Scientist: The target is a TM2 domain-containing protein from a Cloacimonadota bacterium.

Its sequence: MEKGKLYLLMGNAERARIFFEINNSDTVRILKGWSYLEEANWENSVKEFSLVSNDTALAITAKRLTQYAAKADKEIVQKNALLSALFSSIVPGGGRFYTGRSGDGLFSFLTVAIPGIVSYIYWKEDRKRAFSIAIGFTAIFYIGDIYGSFVSAEEFNKVKKKEYIEEIEKELHIKERFIK

The starting minibinder, 66 residues long: EDESDDIVRYFKRFRRVQIYLFADFFSLFIDDSDDETPELIKILISLYLIGFKAYLKDDDEYDKRR

Predicted structure:
């Protein structure tokens, strides 16, 4: 059990669960459920919390943890990564504004717009080779922006899940009560 | 493996590659431009630097939340 607590503090929930399999106490059930909850694995966390039945105080804690896990999909704001990519395909940097990174969005827009302006100048000057090079760079940056906006949404979602888990810890003090 | 740390590292590496490629692009544009467009080049560099500063500010704030 003590080695399992150390792996939870190190952020290795899978190894922590190996050391929790030795014991079936209500405390171990909470720790095992918490290891799943820290991975945003709401279903398995609820399964473990449902096994807490012997200690009335621990059963109350497990019930509250179950309520948080059950509400996670409703309470955690998530962004659609494909929609973020779509916004950037319409206007360069648009997906970054969607995910709350407005400065990154401005920079991404300029990274595409500046080569685009240069390519337009070469087109107007009837400089076909220079135009082809400039439009090639524009296309590369355009595609890169769409990909980056997709990743930006995934990062947003991960931060929001972490913030929700931190809110649970502030309310229920699981690490303070059971790990430290 | 930690997927979140990998995503952040990849995102930063990708941005770094973009900055290098943009520098190469600007070098080609400057070498190929005539002397009649020095003001346009200065404007474009200034806009890029403003955008880069805005990006760095967002990136620093995001690192604090992680």
């Amino acid at each position: 059990m003590e080695k399992g607590k150390l792996y939870l503090l190190m952020g290795n929930a899978e190894r922590a669960r190996i050391f929790f399999e030795i014991n079936n106490s209500d405390t171990v059930r909470i720790l095992k459920g918490w290891s799943y909850l820290e991975e945003a694995n709401w279903e398995n966390s609820v399964k473990e919390f449902s096994l807490v039945s012997n200690d009335t105080a621990l059963a109350i804690t497990a019930k509250r943890l179950t309520q948080y896990a059950a509400k996670a999909d409703k309470e955690i704001v998530q962004k659609n990564a494909l929609l973020s990519a779509l916004f950037s395909s319409i206007v360069p940097g648009g997906g970054r504004f969607y995910t709350g990174r407005s400065g990154d969005g401005l920079f991404s827009f300029l990274t595409v717009a500046i080569p685009g302006i240069v390519s337009y100048i070469y087109w107007k000057e009837d400089r076909k080779r220079a135009f082809s090079i400039a439009i090639g760079f524009t296309a590369i940056f355009y595609i890169g922006d769409i990909y980056g906006s997709f990743v930006s949404a995934e990062e947003f979602n991960k931060v929001k899940k972490k913030e929700y888990i931190e809110e649970i810890e502030k309310e229920l003090h699981i690490k303070e009560r059971f790990i430290k | 493996e930690d997927e979140s740390d990998d995503i952040v590292r990849y995102f930063k590496r990708f941005r770094r590659v973009q900055i290098y490629l943009f520098a190469d692009f600007f070098s080609l544009f400057i070498d190929d431009s005539d002397d009649e467009t020095p003001e346009l080049i200065k404007i474009l560099i200034s806009l890029y630097l403003i955008g880069f500063k805005a990006y760095l500010k967002d990136d620093d704030e995001y690192d604090k939340r992680r």

Where does the binder sit?

Colleague: Mainly through its second and third helices, it lies against a largely helical site, with hydrophobic target residues such as Phe107, Ile114 and Phe141 and charged ones such as Asp104 and Glu155. All structures and outcomes here are computed, and none is backed by experiment.

Scientist: What does A54V do to target engagement?

Colleague: Predicted engagement is weaker. In helix 3, binder Ala54 rests against target Gly103. Valine also reaches target Leu106, but binder Asp58 loses its hydrogen bonds to the backbone of target Ser102 and Gly103. The branched side chain may crowd a close approach.

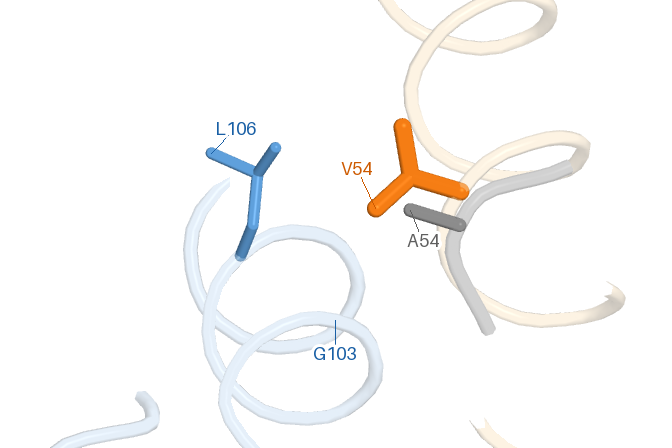
A54V beside target Gly103 and Leu106, with the old side chain gray, the new one orange and target residues blue. Dashes in these pictures mark polar contacts in a single prediction; the discussion ignores those that don't recur across predictions.

Scientist: True or false: L21D strengthens binding.

Colleague: False; predicted binding gets far weaker. Binder Leu21, in helix 2, lies against target Phe137 and Phe141, whereas the mutant has no reliable placement. Burying a charge against those rings is probably costly.

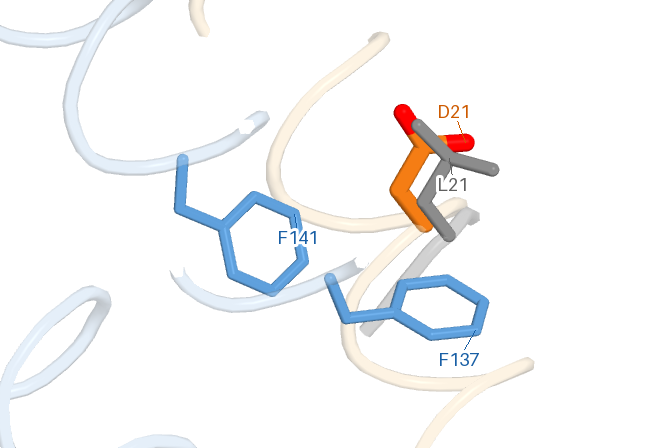
L21D with target Phe137 and Phe141.

Scientist: Is binding lost with L21Y?

Colleague: Yes, modelled binding declines sharply. Again no convincing complex emerges. Tyrosine's bulk or its hydroxyl may suit target Phe137 and Phe141 less well than leucine does.

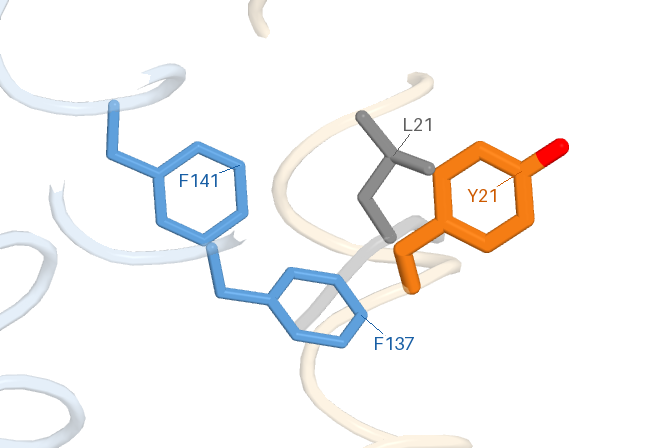
L21Y with target Phe137 and Phe141.

Scientist: Frankly, is Y10P bad news for binding?

Colleague: No, good news: predicted binding rises, and this mutant becomes the template for further replacements. Binder Tyr10, near the start of helix 2, leans on target Tyr147, which proline only grazes. The contacts don't explain the gain, though proline often suits the beginning of a helix.

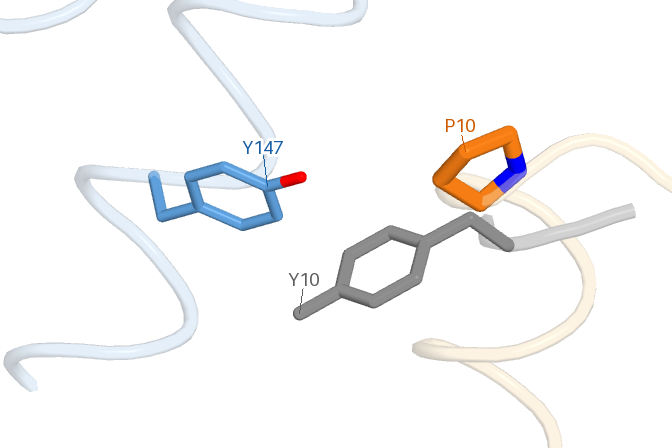
Y10P with target Tyr147.

Scientist: Predict the consequence of Y55F for engagement.

Colleague: Probably weaker engagement than the template's. In binder helix 3, either ring contacts target Asp104 and Phe107, but the mutant loses the hydrogen bond from binder Tyr62 to the backbone of target Phe156. The contacts don't show how removing the hydroxyl would cause that.

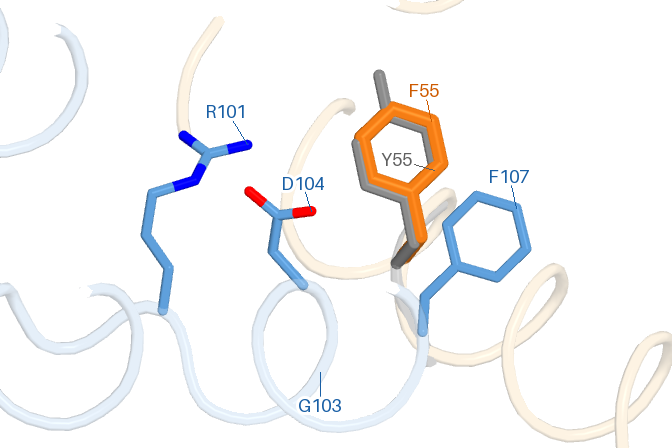
Y55F with target Arg101, Gly103, Asp104 and Phe107.

Scientist: True or false: A54S improves binding.

Colleague: False; computed binding is much weaker. Serine touches target Gly103 as alanine does, so the contacts leave the drop unexplained. Taken with valine, it suggests a need for something both small and nonpolar.

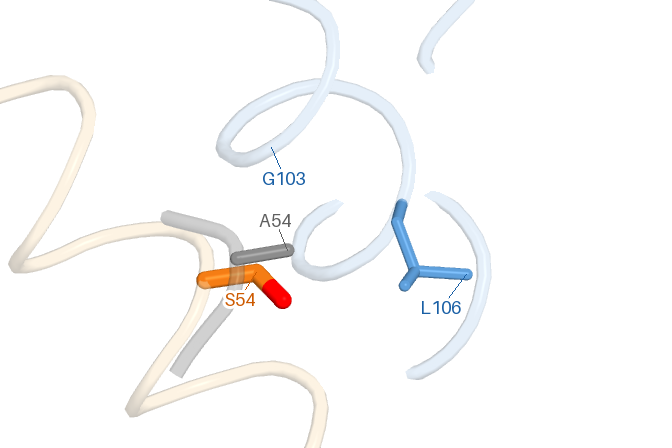
A54S with target Gly103 and Leu106.

Scientist: Does Y48K cost any binding?

Colleague: Yes, predicted binding falls steeply. Binder Tyr48, in helix 3, covers target Phe107 and Ile114, and with lysine the binder's position becomes uncertain. A flexible, charged side chain probably cannot stand in for a ring on this hydrophobic patch.

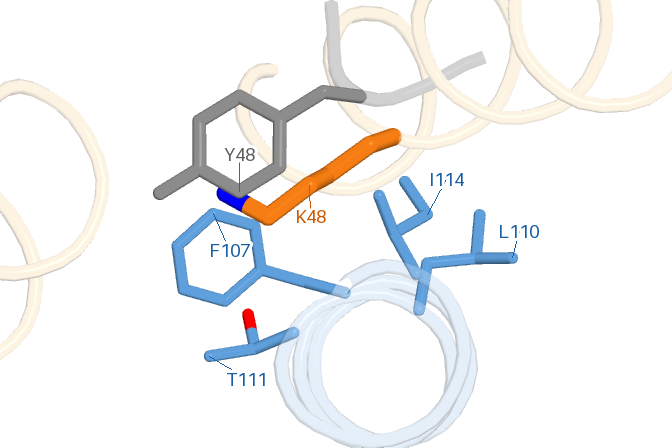
Y48K with target Phe107, Leu110, Thr111 and Ile114.

Scientist: Is F11L bad news?

Colleague: No, modelled binding rises, so the template now carries Y10P and F11L. Binder Phe11, in helix 2, contacts target Arg96, Gly148 and Val151. Leucine gives up Arg96, keeps the others and adds target Ser152 and Glu155. It may fit that helical surface more closely, outweighing the loss of binder Tyr62's hydrogen bond to the target backbone.

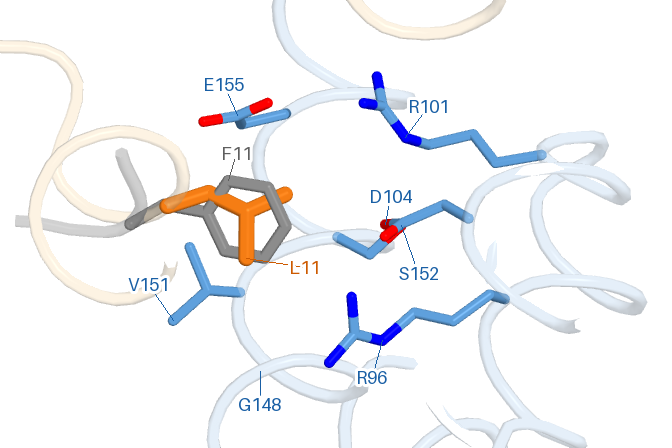
F11L with target residues including Arg96, Gly148, Val151, Ser152 and Glu155.

Scientist: What should D58I do to engagement?

Colleague: Far weaker engagement is expected. Binder Asp58, in helix 3, sits against target Arg101 and hydrogen-bonds to the backbone of target Ser102, Gly103 and Asp104. It probably caps the start of that helix, where backbone NH groups need partners. Isoleucine's side chain cannot do this, and the mutant finds no dependable pose.

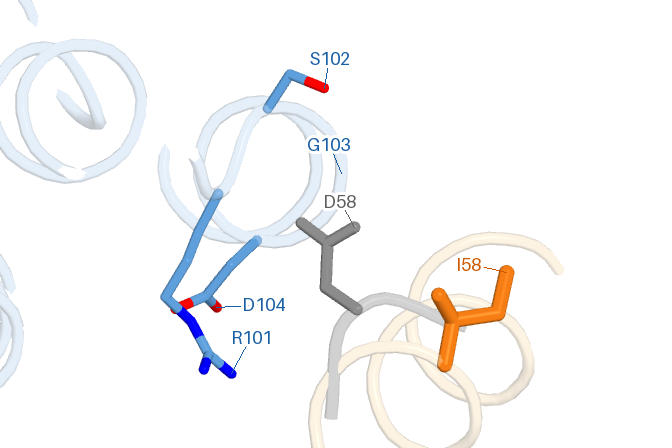
D58I laid onto the earlier design's pose, with target Arg101, Ser102, Gly103 and Asp104.

Scientist: True or false: L21F strengthens binding.

Colleague: False; predicted binding is essentially unchanged, and the template keeps leucine. Phenylalanine retains target Phe141 but loses Phe137. Since a ring is tolerated, polarity looks like the trouble with tyrosine and aspartate, although those replacements come from an earlier template.

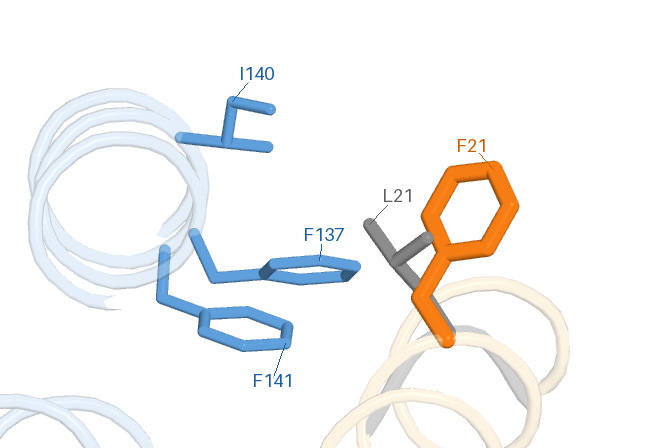
L21F with target Phe137, Ile140 and Phe141.

Scientist: Is binding lost with Y62K?

Colleague: Yes, computed binding declines greatly. Binder Tyr62, late in helix 3, lies over target Glu155 and Val159, while lysine makes no lasting contact. Binder Leu11 also loses target Val151 and Glu155, so the ring may steady this end of the interface.

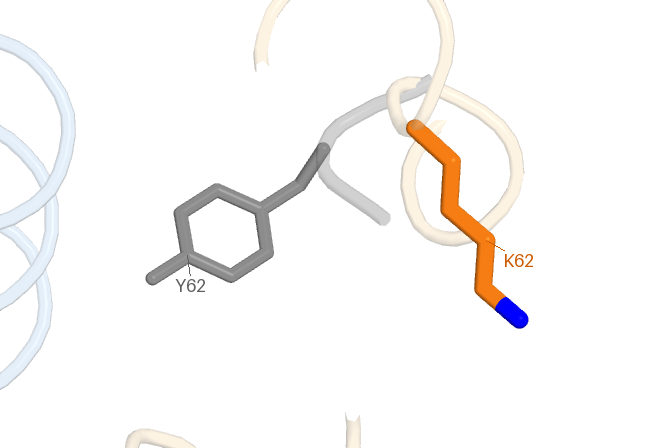
Y62K, with the old binder laid onto the new pose and no target residue near enough to draw.

Scientist: Plainly, is L44D bad news?

Colleague: Yes, predicted binding suffers badly. Binder Leu44, in helix 3, meets target Ile114. Aspartate does too, presumably paying to put a charge against hydrocarbon. Binder Phe26 also loses that isoleucine, and binder Leu21 loses target Phe137.

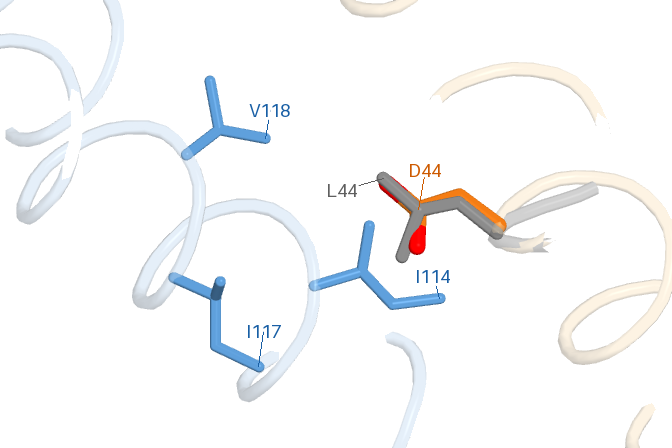
L44D with target Ile114, Ile117 and Val118.

Scientist: And the consequence of L44F?

Colleague: Probably little change in engagement, so leucine stays. Phenylalanine extends beyond target Ile114 to Ile117 and Val118, but binder Leu21, Phe26 and Phe29 lose packing against target Phe137, Ile114 and Tyr122, respectively. Gains and losses may cancel.

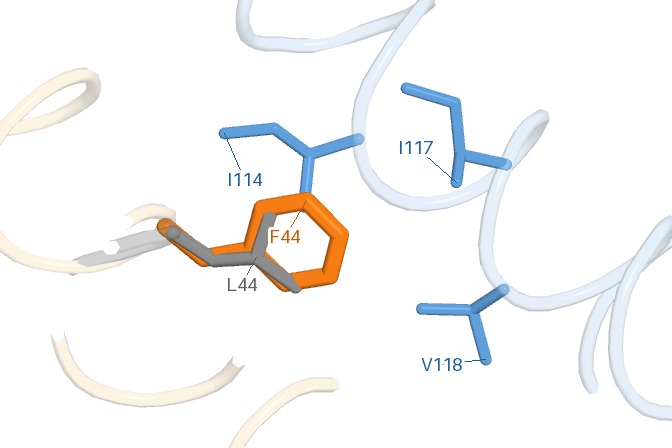
L44F with target Ile114, Ile117 and Val118.

Scientist: True or false: F52I tightens binding.

Colleague: False; modelled binding gets weaker. Binder Phe52, in helix 3, touches target Phe107, and so does isoleucine. Ring against ring may be the better match, though binder Leu11 also slips off target Val151.

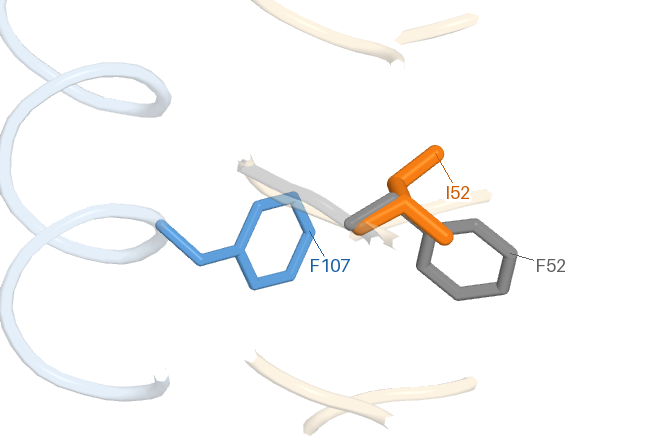
F52I with target Phe107.

Scientist: Is any binding lost with L47D?

Colleague: Yes, predicted binding drops sharply. Binder Leu47, in helix 3, only brushes target Leu110, yet the mutant cannot be placed with confidence. So slight a contact hardly explains that; aspartate may destabilize the helix or bring charge into nonpolar surroundings.

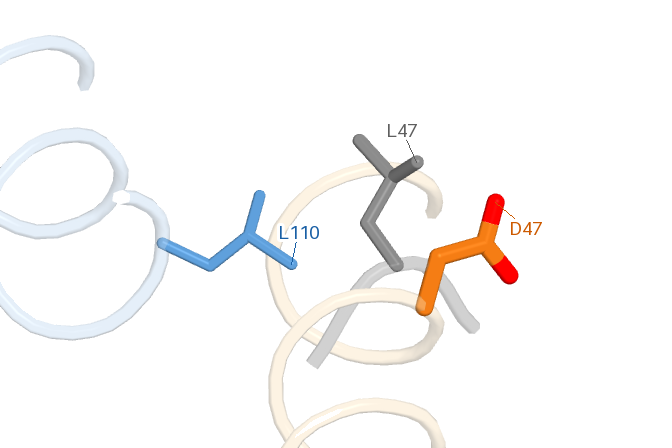
L47D laid onto the earlier design's pose, with target Leu110.

Scientist: Is R15G bad news for binding?

Colleague: Yes, expected binding suffers heavily. Binder Arg15, in helix 2, forms a salt bridge with target Asp104, hydrogen-bonds to Ser108 and lies along Phe107, despite the like charge of target Arg96 nearby. Glycine keeps none of these contacts and may also loosen the helix.

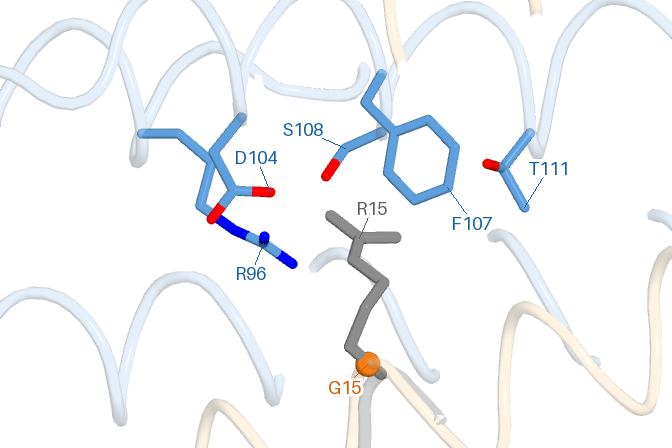
R15G with target Arg96, Asp104, Phe107, Ser108 and Thr111.

Scientist: Which design comes out best overall?

Colleague: The template carrying Y10P and F11L. It is predicted to bind far better than the start, with a confidently modelled interface.

Its sequence: EDESDDIVRPLKRFRRVQIYLFADFFSLFIDDSDDETPELIKILISLYLIGFKAYLKDDDEYDKRR

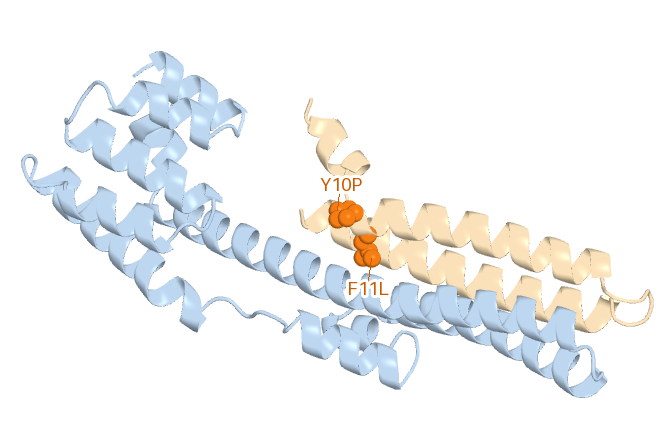
The whole final complex, with the target pale blue, the binder pale orange and the Y10P and F11L side chains as orange spheres.

Scientist: So what does this target want from a binder?

Colleague: The predictions favor a hydrophobic face with well-placed polar anchors. On the binder, that means Arg15 for target Asp104 and Ser108, and Asp58 for the backbone around target Gly103. It also means aromatic rings at binder positions 48, 52 and 55 around target Phe107, with tyrosine preferred at 55, and binder Tyr62 over target Glu155 and Val159.

Binder positions 21 and 44 accept leucine or phenylalanine, while 54 favors alanine, 11 leucine and 10 proline. Binder Phe22, Phe25 and Phe29 cover more hydrophobic surface, though no mutant tests them. The predictions argue against charge at binder positions 21, 44, 47, 48 and 62, a hydroxyl at 21 or 54, extra bulk at 54, and removing either polar anchor.